The site on the GIY-YIG domain of UPF0213 protein SG0387 from Sodalis glossinidius poses a problem of mixed chemistry. Its strands and helices place aliphatic and aromatic side chains beside arginines and glutamines, so a binder must cover nonpolar surface without leaving buried polar groups unpaired. The binder here is an antibody Fv.

Target sequence: SLWHLYLIRTASGMLYTGITTDVQRRLDQHQRGGGAKSLRGKGPLTLVFQSPAGDRSRVLRWEYRVKQLSRAQKEH

Starting design: VH: QVQLVQSGAEVKKPGASVKVSCKAFGYTFTDHTIHWVRQAPGQGLEWVGWILPIIGLINYAQKFQGRVTMTRDTSISTAYMELSRLRSDDTAVYYCARLVATSGPFDIWGQGTMVTVSS VL: DIQMTQSPSSVSASVGDRVTIACRASESVSSYLNWYQQRPGKAPQLLIYAASTLHSGVPSRFSGSGSGTDFTLTINSLQPEDFATYYCQQNAGYPWTFGGGTKLEIK

Here is the predicted structure of the unmutated complex.
């Protein structure tokens, strides 16, 4: 199946970047507290971006770029 | 009500630049990508690119790479598209549009901004 | 780039008719296919997304079908307000692309 890059915003404005083959399933896991440890208790969670991967190297470049941008966002 | 309101029509000479604004109302501006789509007179629709306002991530159609810059100001819920080195074939109505959720269709469109490039 | 081909480029029909507009992708877009209506002088408006899902507020006389490369927009019992140009659009691969449009004229 195709990989997707996605970006989640927590209730407090924190940004989480992930990859998955099923964005809705993964988001549901995060909402229920069964996903990433850093997202537990941080709801409601808002999916603010997703893109089908196509090319794995594109996904990795976008993931890196997104993580750098979201770190800058947090420092403000 | 949810809407996107764009800046007014522009007349430019070849070689100049134009910057079109798109102000969002009635929703959380940072939760949706803003896309730009243009339509030359009597022609179809052409995707230019998008910006994700929460972090400023951009993606441009290759055709416009090097001439287009998309930015935003989250404090006033406004997206911008700047196109440089204008040519007569850049004459078009430029629309901004909101993506449903994160990957759906365009559910809200701005009213369009006519950009005319003539010598 | 994924090319989207619409046919016919224009169609004339009478009120009450059933009209079918075709859209073909140069490679599979799965169900990542949307339909828009554009009235003269106005911005496009969403009709159908994900190939067959009717957007909120769109009359049930509009329907969409297909997956992969071949898609159809159908208008049952055509109404005078349906005079417009219709565009398909794929959002499966960048750059996102539109069909050339189908102009619907009411006799």
């Amino acid at each position: 199946s195709l990989w997707h890059l996605y970006l989640i915003r927590t209730a407090s404005g924190m940004l989480y970047t992930g990859i998955t083959t099923d964005v809705q399933r993964r988001l549901d896991q995060h909402q229920r507290g069964g996903g990433a440890k850093s997202l537990r208790g941080k709801g409601p969670l808002t999916l603010v971006f997703q893109s089908p991967a196509g090319d794995r190297s594109r996904v990795l470049r976008w993931e890196y770029r997104v993580k750098q941008l979201s770190r800058a966002q947090k420092e403000h | 009500q949810v809407q996107l309101v764009q800046s007014g029509a522009e007349v430019k000479k070849p070689g100049a630049s134009v910057k079109v604004s798109c102000k969002a109302f009635g929703y959380t501006f940072t939760d949706h990508t803003i896309h730009w789509v243009r339509q030359a007179p009597g022609q179809g629709l052409e995707w230019v690119g998008w910006i994700l306002p929460i972090i400023g991530l951009i993606n441009y159609a290759q055709k416009f790479q090097g001439r287009v810059t998309m930015t935003r100001d989250t404090s006033i819920s406004t997206a911008y598209m700047e196109l440089s080195r204008l040519r007569s074939d850049d004459t078009a109505v430029y629309y901004c549009a909101r993506l449903v959720a994160t990957s759906g269709p365009f559910d809200i469109w701005g009213q369009g901004t006519m950009v005319t490039v003539s010598s | 780039d994924i090319q989207m081909t619409q046919s016919p480029s224009s169609v004339s029909a009478s009120v009450g008719d059933r009209v079918t507009i075709a859209c073909r992708a140069s490679e599979s877009v799965s169900s990542y296919l949307n339909w828009y209506q554009q009235r003269p002088g106005k911005a496009p408006q969403l009709l159908i997304y994900a190939a067959s899902t009717l957007h909120s507020g769109v009359p049930s006389r509009f329907s969409g079908s297909g997956s992969g490369t071949d898609f159809t927009l159908t208008i049952n019992s055509l109404q005078p307000e349906d005079f417009a140009t219709y565009y398909c659009q794929q959002n499966a691969g960048y750059p996102w692309t539109f069909g050339g449009g189908t102009k619907l004229e009411i006799k």

All structures and binding changes are computed, and none is confirmed by measurement. The prefixes H: and L: mark the binder's heavy and light chains, target residues have no prefix, and numbering is sequential along each chain. Each step applies one or more swaps to the incumbent, the best design so far.

## Step 1: CDR-H1 charge

The H:D31→N variant is predicted to bind about as tightly as the starting design. The amide turns a salt bridge with R9 into a hydrogen bond and stays against V48, while H:T30 gains its own bond to R9. Neutral partners seem to serve this arginine as well as a charge does.

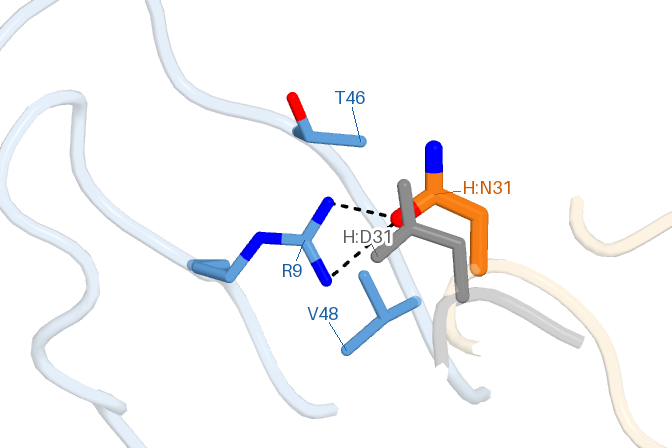
H:D31→N near R9, T46 and V48, with the old side chain gray, the new one orange and target residues blue. These views use one predicted model apiece and draw its polar contacts as dashes; the discussion ignores those that don't recur across predictions.

## Step 2: A CDR-H3 pair

H:T102→N with H:S103→K makes predicted binding no different. The asparagine exchanges contact with L47 for a hydrogen bond to the V48 backbone, and the lysine lies along Q50. The gains and the loss may cancel.

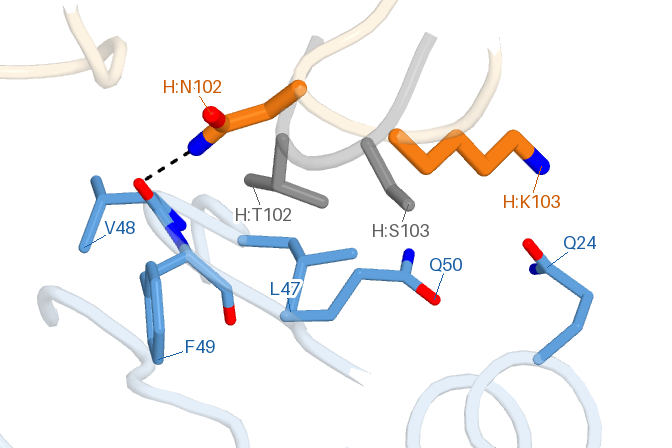
H:T102→N and H:S103→K beside L47, V48 and Q50.

## Step 3: Facing the aromatics

Here H:L52→D, H:N59→Y and L:Y94→W sharply lower computed binding. In the incumbent, H:L52 rests on F49 and the other two meet W62. The variant cannot be placed reliably, so a carboxylate against F49 and crowding at W62 are only possible causes.

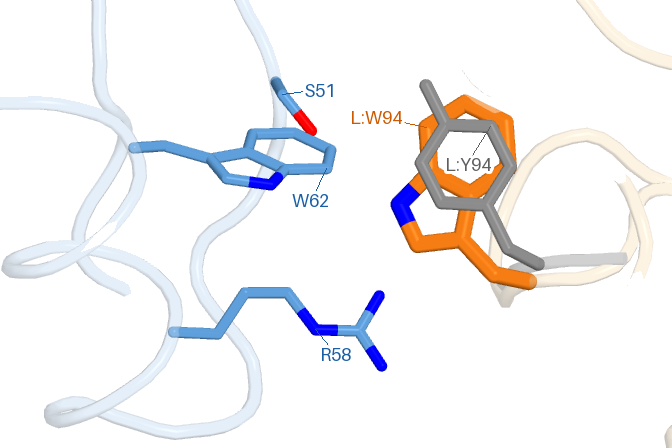
L:Y94→W, laid onto the earlier design's pose, near S51, R58 and W62.

## Step 4: Hydroxyl to methyl

With H:T102→V, modelled binding appears unaffected. Valine extends the threonine's L47 contact across V48, F49 and Q50, while W62 gains H:L57 as a partner and loses L:Y94. The broader nonpolar contact brings no net advantage.

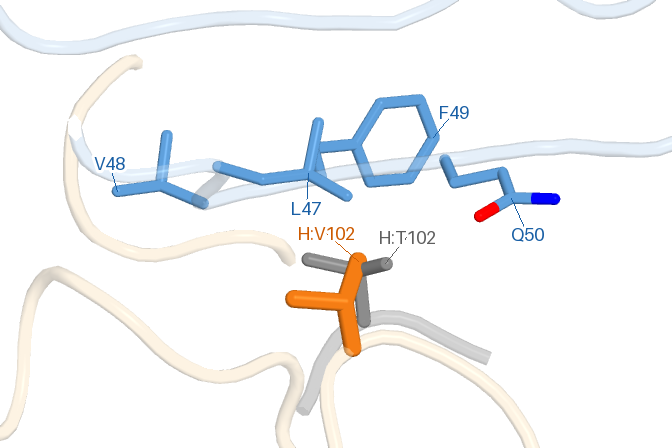
H:T102→V beside L47, V48, F49 and Q50.

## Step 5: Rings in CDR-H2

H:I55→Y with H:N59→W is predicted to weaken binding. The original isoleucine sits against helical V66 and L69, and the asparagine against W62. Large rings may not fit there, although the variant's position is too uncertain to show it.

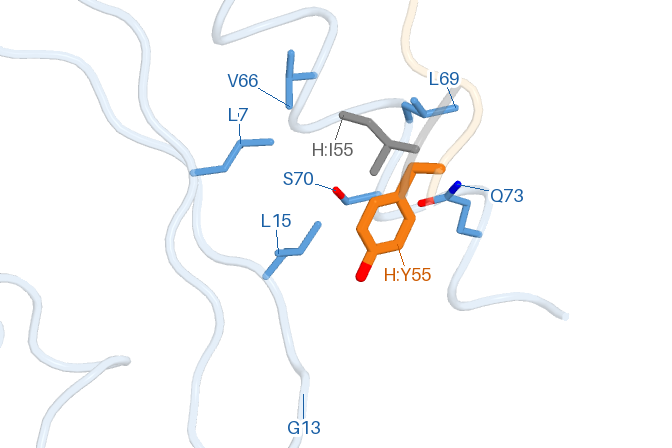
H:I55→Y near L15, V66, L69 and Q73.

## Step 6: Arginine in CDR-H3

The H:S103→R variant is expected to bind about as tightly as the incumbent. Like serine, arginine only grazes Q50, so its length and charge find no new partner.

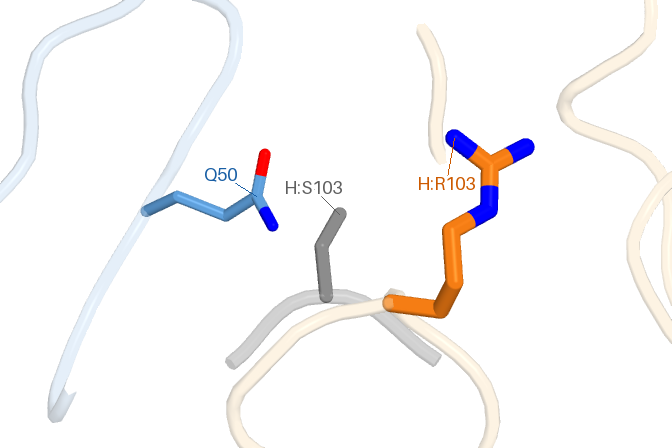
H:S103→R beside Q50.

## Step 7: Swaps in three loops

H:T28→V, H:I55→R and L:Y94→G make predicted binding weaker. H:T28 hardly reaches R9, but the other swaps put a charge where isoleucine meets V66 and L69 and remove a ring from beside W62. Either could be costly, but no dependable structure emerges to distinguish them.

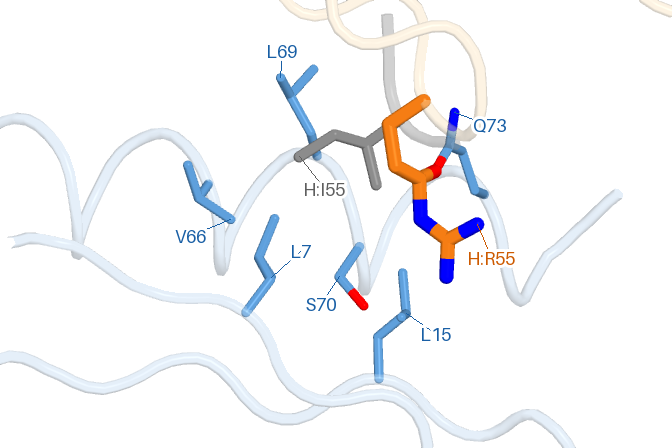
H:I55→R near L15, V66, L69 and Q73.

## Step 8: An amide in CDR-H3

Here H:S103→N keeps computed binding steady. Asparagine leans on Q50 and hydrogen bonds to it, where serine makes only faint contact. The new bond may merely replace one with water.

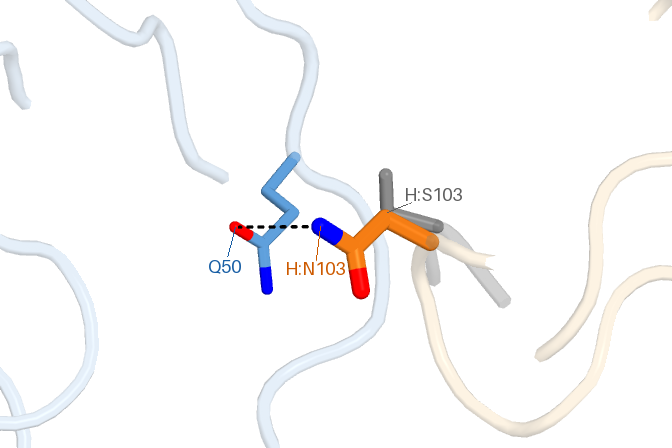
H:S103→N beside Q50.

## Step 9: CDR-H2 and CDR-L3

With H:I55→V, L:N91→Y and L:Y94→F, modelled binding appears diminished. The swaps shorten the side chain at V66 and L69, enlarge one that has no stable target contact, and take the hydroxyl off the ring at W62. The binding mode is uncertain and the cause unresolved. The starting design remains the incumbent.

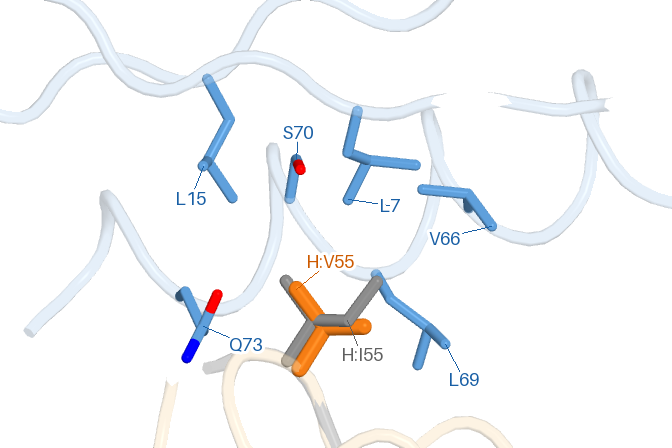
H:I55→V near L15, V66 and L69.

## Step 10: CDR-H1 and CDR-H3

H:D31→N, H:G104→L and H:P105→A are predicted to strengthen binding greatly, and all three are carried forward. Leucine reaches Q50 and P52, where glycine has no side chain to offer. H:N31 lies against T46 and V48 and joins H:T30 in hydrogen bonding to R9. H:A105, like the proline, has no lasting target contact, but nearby H:A101 now settles on L47 and F49.

Because H:D31→N alone is neutral in step 1, the gain probably involves the CDR-H3 pair. Replacing flexible glycine and constrained proline may reseat the loop along the target strand, although neither swap is isolated.

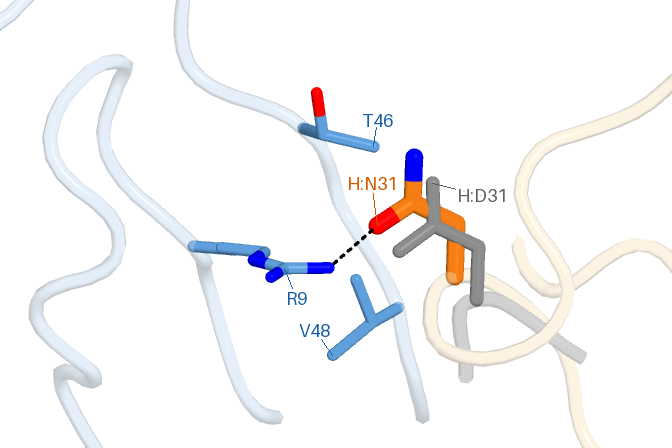
H:D31→N beside R9, T46 and V48.

## Step 11: A branched side chain in CDR-L3

The L:A92→I variant is predicted to bind more tightly and becomes the incumbent. Alanine only brushes the target's L2 and P52, whereas isoleucine packs against L2, and H:L57 gains contact with W62. The longer side chain plausibly buries nonpolar surface beyond a methyl group's reach.

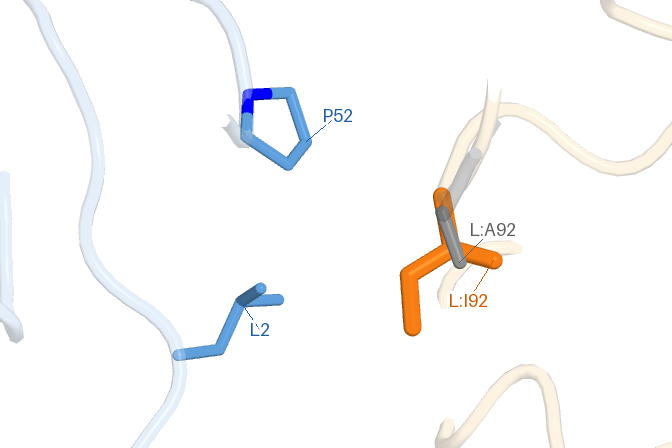
L:A92→I beside target residues L2 and P52.

## Step 12: Around R9

H:T30→K, H:H32→W and H:I54→Y make predicted binding weaker. R9 loses its hydrogen bonds from H:T30 and H:N31, along with its contact with H:I54. The tyrosine keeps L15 and bonds to the G13 backbone, while the tryptophan merely skims L47 and V48. Stripping R9 of these partners is a likely cost, though H:L57 also exchanges W62 for V66.

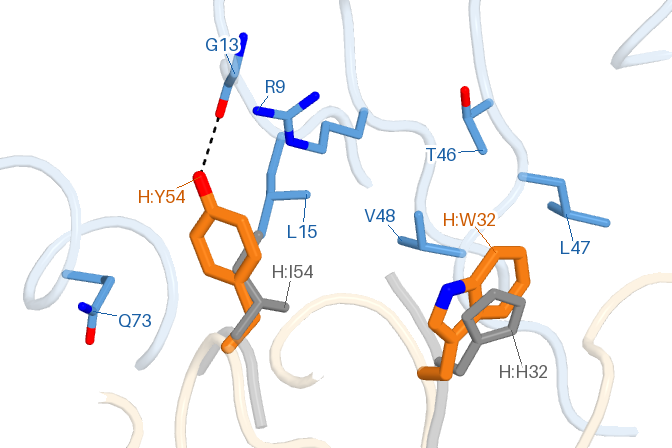
H:I54→Y and H:H32→W near R9, G13, L15 and V48.

## Step 13: Rings at two threonines

Here H:T33→F, H:T102→Y and L:Y94→N lower computed binding steeply. In the incumbent, the threonines touch F49 and L47 respectively, and L:Y94 hydrogen bonds to S51. The new rings may be too bulky for the strand face, or the light-chain tyrosine may be missed, but the variant has no reliable placement.

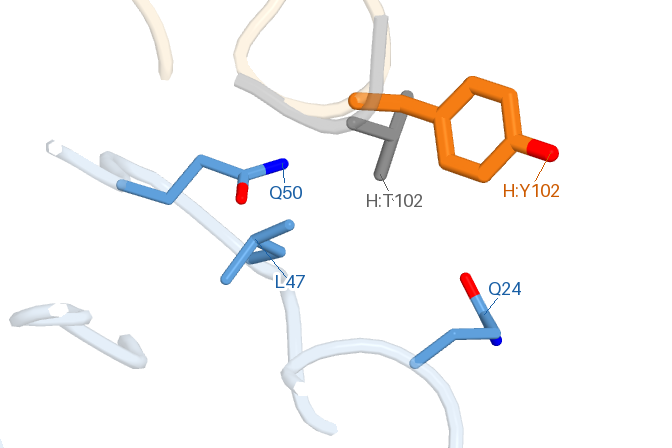
H:T102→Y near Q24, L47 and Q50.

## Step 14: An extra carbon in CDR-L1

With L:V29→I, modelled binding appears unaffected. Neither side chain engages the target consistently, which fits the neutral result.

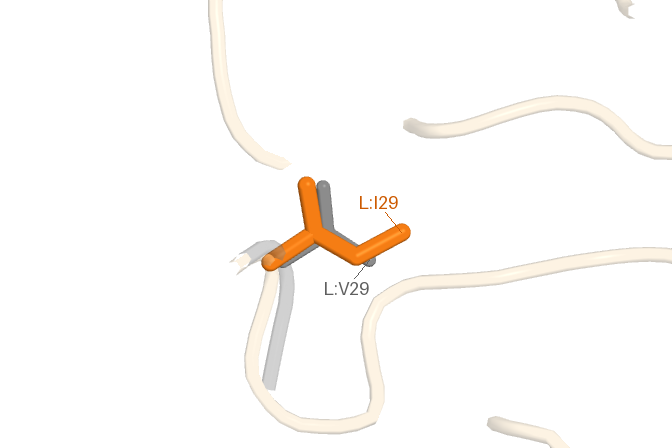
L:V29→I, with no target residue close enough to draw.

## Step 15: Along the strand

H:N31→D, H:A101→V and L:Y94→F are predicted to weaken binding. Aspartate restores the R9 salt bridge, and valine keeps the alanine's strand contacts and backbone hydrogen bond to Q50. Phenylalanine, however, cannot bond to S51, while H:T30 lets go of R9 and H:T102 of L47. The missing hydroxyl may matter, but it is not tested alone.

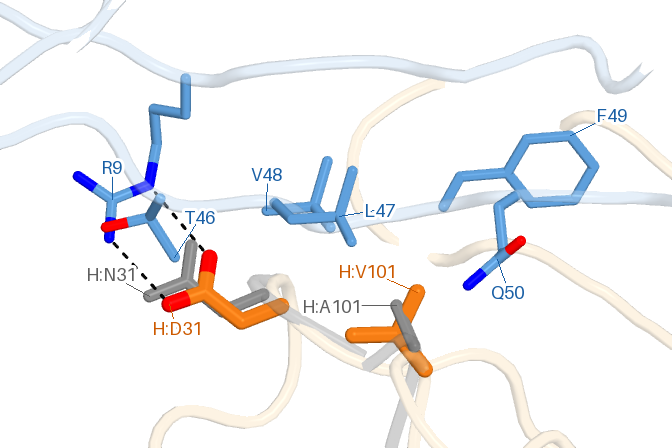
H:A101→V and H:N31→D near R9 and the strand from T46 to Q50.

## Step 16: Polar swaps on both chains

The variant with H:N31→D, H:L104→Q and L:Y32→T is expected to bind about as tightly as the incumbent. The R9 salt bridge returns as the H:T30 bond disappears, and glutamine keeps Q50 but not P52. Threonine gives up the tyrosine's contacts with the target's L2, H4 and P52. These may be dispensable, or offset by new H:L57 contacts with F49 and V66.

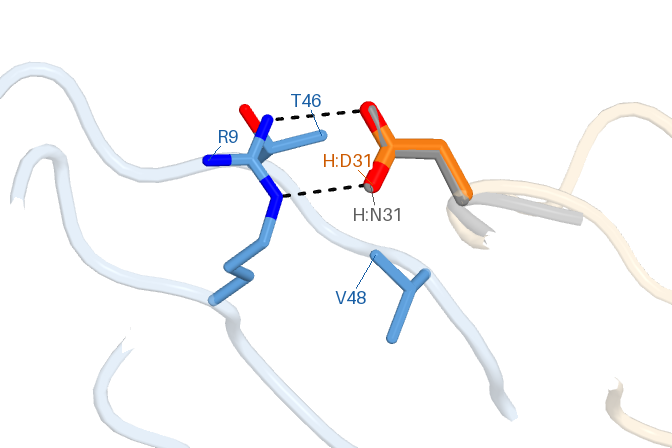
H:N31→D beside R9, T46 and V48.

## Step 17: Aspartate, proline and phenylalanine

H:N31→D, H:A101→P and L:Y32→F make predicted binding no different. Aspartate again pairs with R9, proline loses F49 but keeps the backbone bond to Q50, and phenylalanine preserves the ring's packing without the hydrogen bond to target H4. The H:T30 and H:T102 contacts vanish as in step 15, suggesting that those losses alone do not explain that decline.

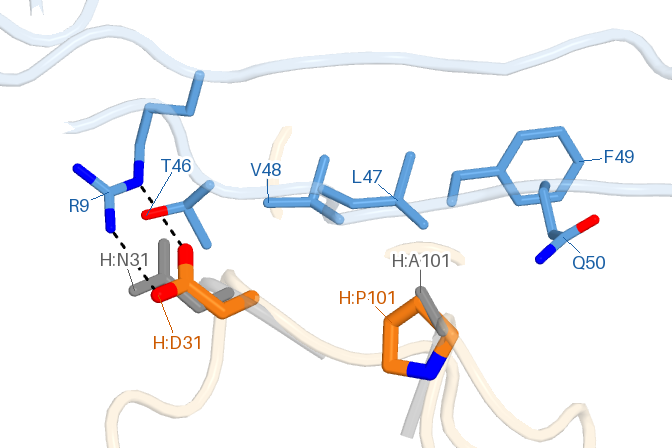
H:A101→P and H:N31→D near R9, L47, V48 and Q50.

## Step 18: A CDR-L3 pair

Here L:N91→T and L:W96→F raise computed binding, and both are kept. Neither new residue holds a target contact, and of the old pair only L:N91 brushes P52. Elsewhere, L:Y94 comes to rest on P52 and W62, and the H:I58 backbone bonds to R65, while H:T33 leaves F49, H:I54 leaves R9 and L:Y32 leaves target L2. The effect is presumably indirect, perhaps because the new side chains let CDR-L3 and the heavy chain settle differently.

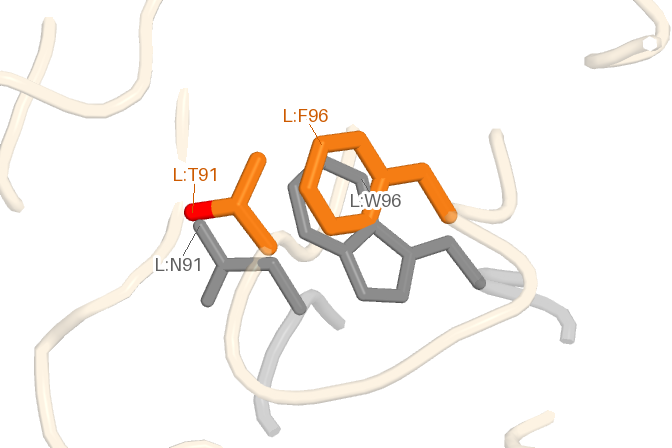
L:N91→T and L:W96→F, with no target residue close enough to draw.

## The final design

The best design carries H:D31→N, H:G104→L, H:P105→A, L:N91→T, L:A92→I and L:W96→F. It is predicted to bind far better than the start, and its interface is modelled with confidence.

Final sequence: VH: QVQLVQSGAEVKKPGASVKVSCKAFGYTFTNHTIHWVRQAPGQGLEWVGWILPIIGLINYAQKFQGRVTMTRDTSISTAYMELSRLRSDDTAVYYCARLVATSLAFDIWGQGTMVTVSS VL: DIQMTQSPSSVSASVGDRVTIACRASESVSSYLNWYQQRPGKAPQLLIYAASTLHSGVPSRFSGSGSGTDFTLTINSLQPEDFATYYCQQTIGYPFTFGGGTKLEIK

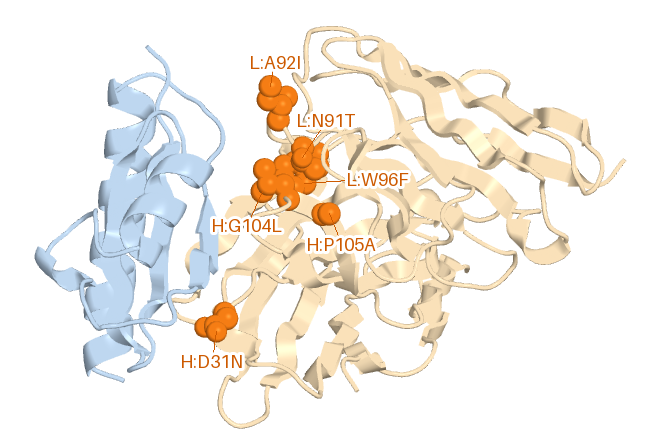
The final complex, with the target pale blue, the binder pale orange and side chains that differ from the start as orange spheres.

## What the predictions favor

Along the strand from L47 to Q50, the predictions favor a close-fitting CDR-H3, with compact residues at H:101 and H:102 and a backbone hydrogen bond to Q50. The largest gain pairs alanine at H:105 with a side chain at H:104 that reaches Q50. Leucine fills that role, and glutamine is tolerated in combination. At R9 they favor a polar partner at H:31, either amide or carboxylate.

The helical face is covered by aromatic H:W50 on W62 and neighboring F49, and by aliphatic H:I55 and H:L57 around L69, with H:I54 on nearby L15. On the light chain, the predictions favor isoleucine at L:92, tyrosine at L:94, and threonine at L:91 together with phenylalanine at L:96.

Extra contacts at H:102 or H:103 bring no predicted benefit. Every variant that replaces H:I55 or L:Y94 fares worse, although always alongside other swaps. With the same caveat, the predictions argue against placing charges at the nonpolar contacts of CDR-H2, adding large rings to the heavy-chain interface, and leaving R9 without a polar partner.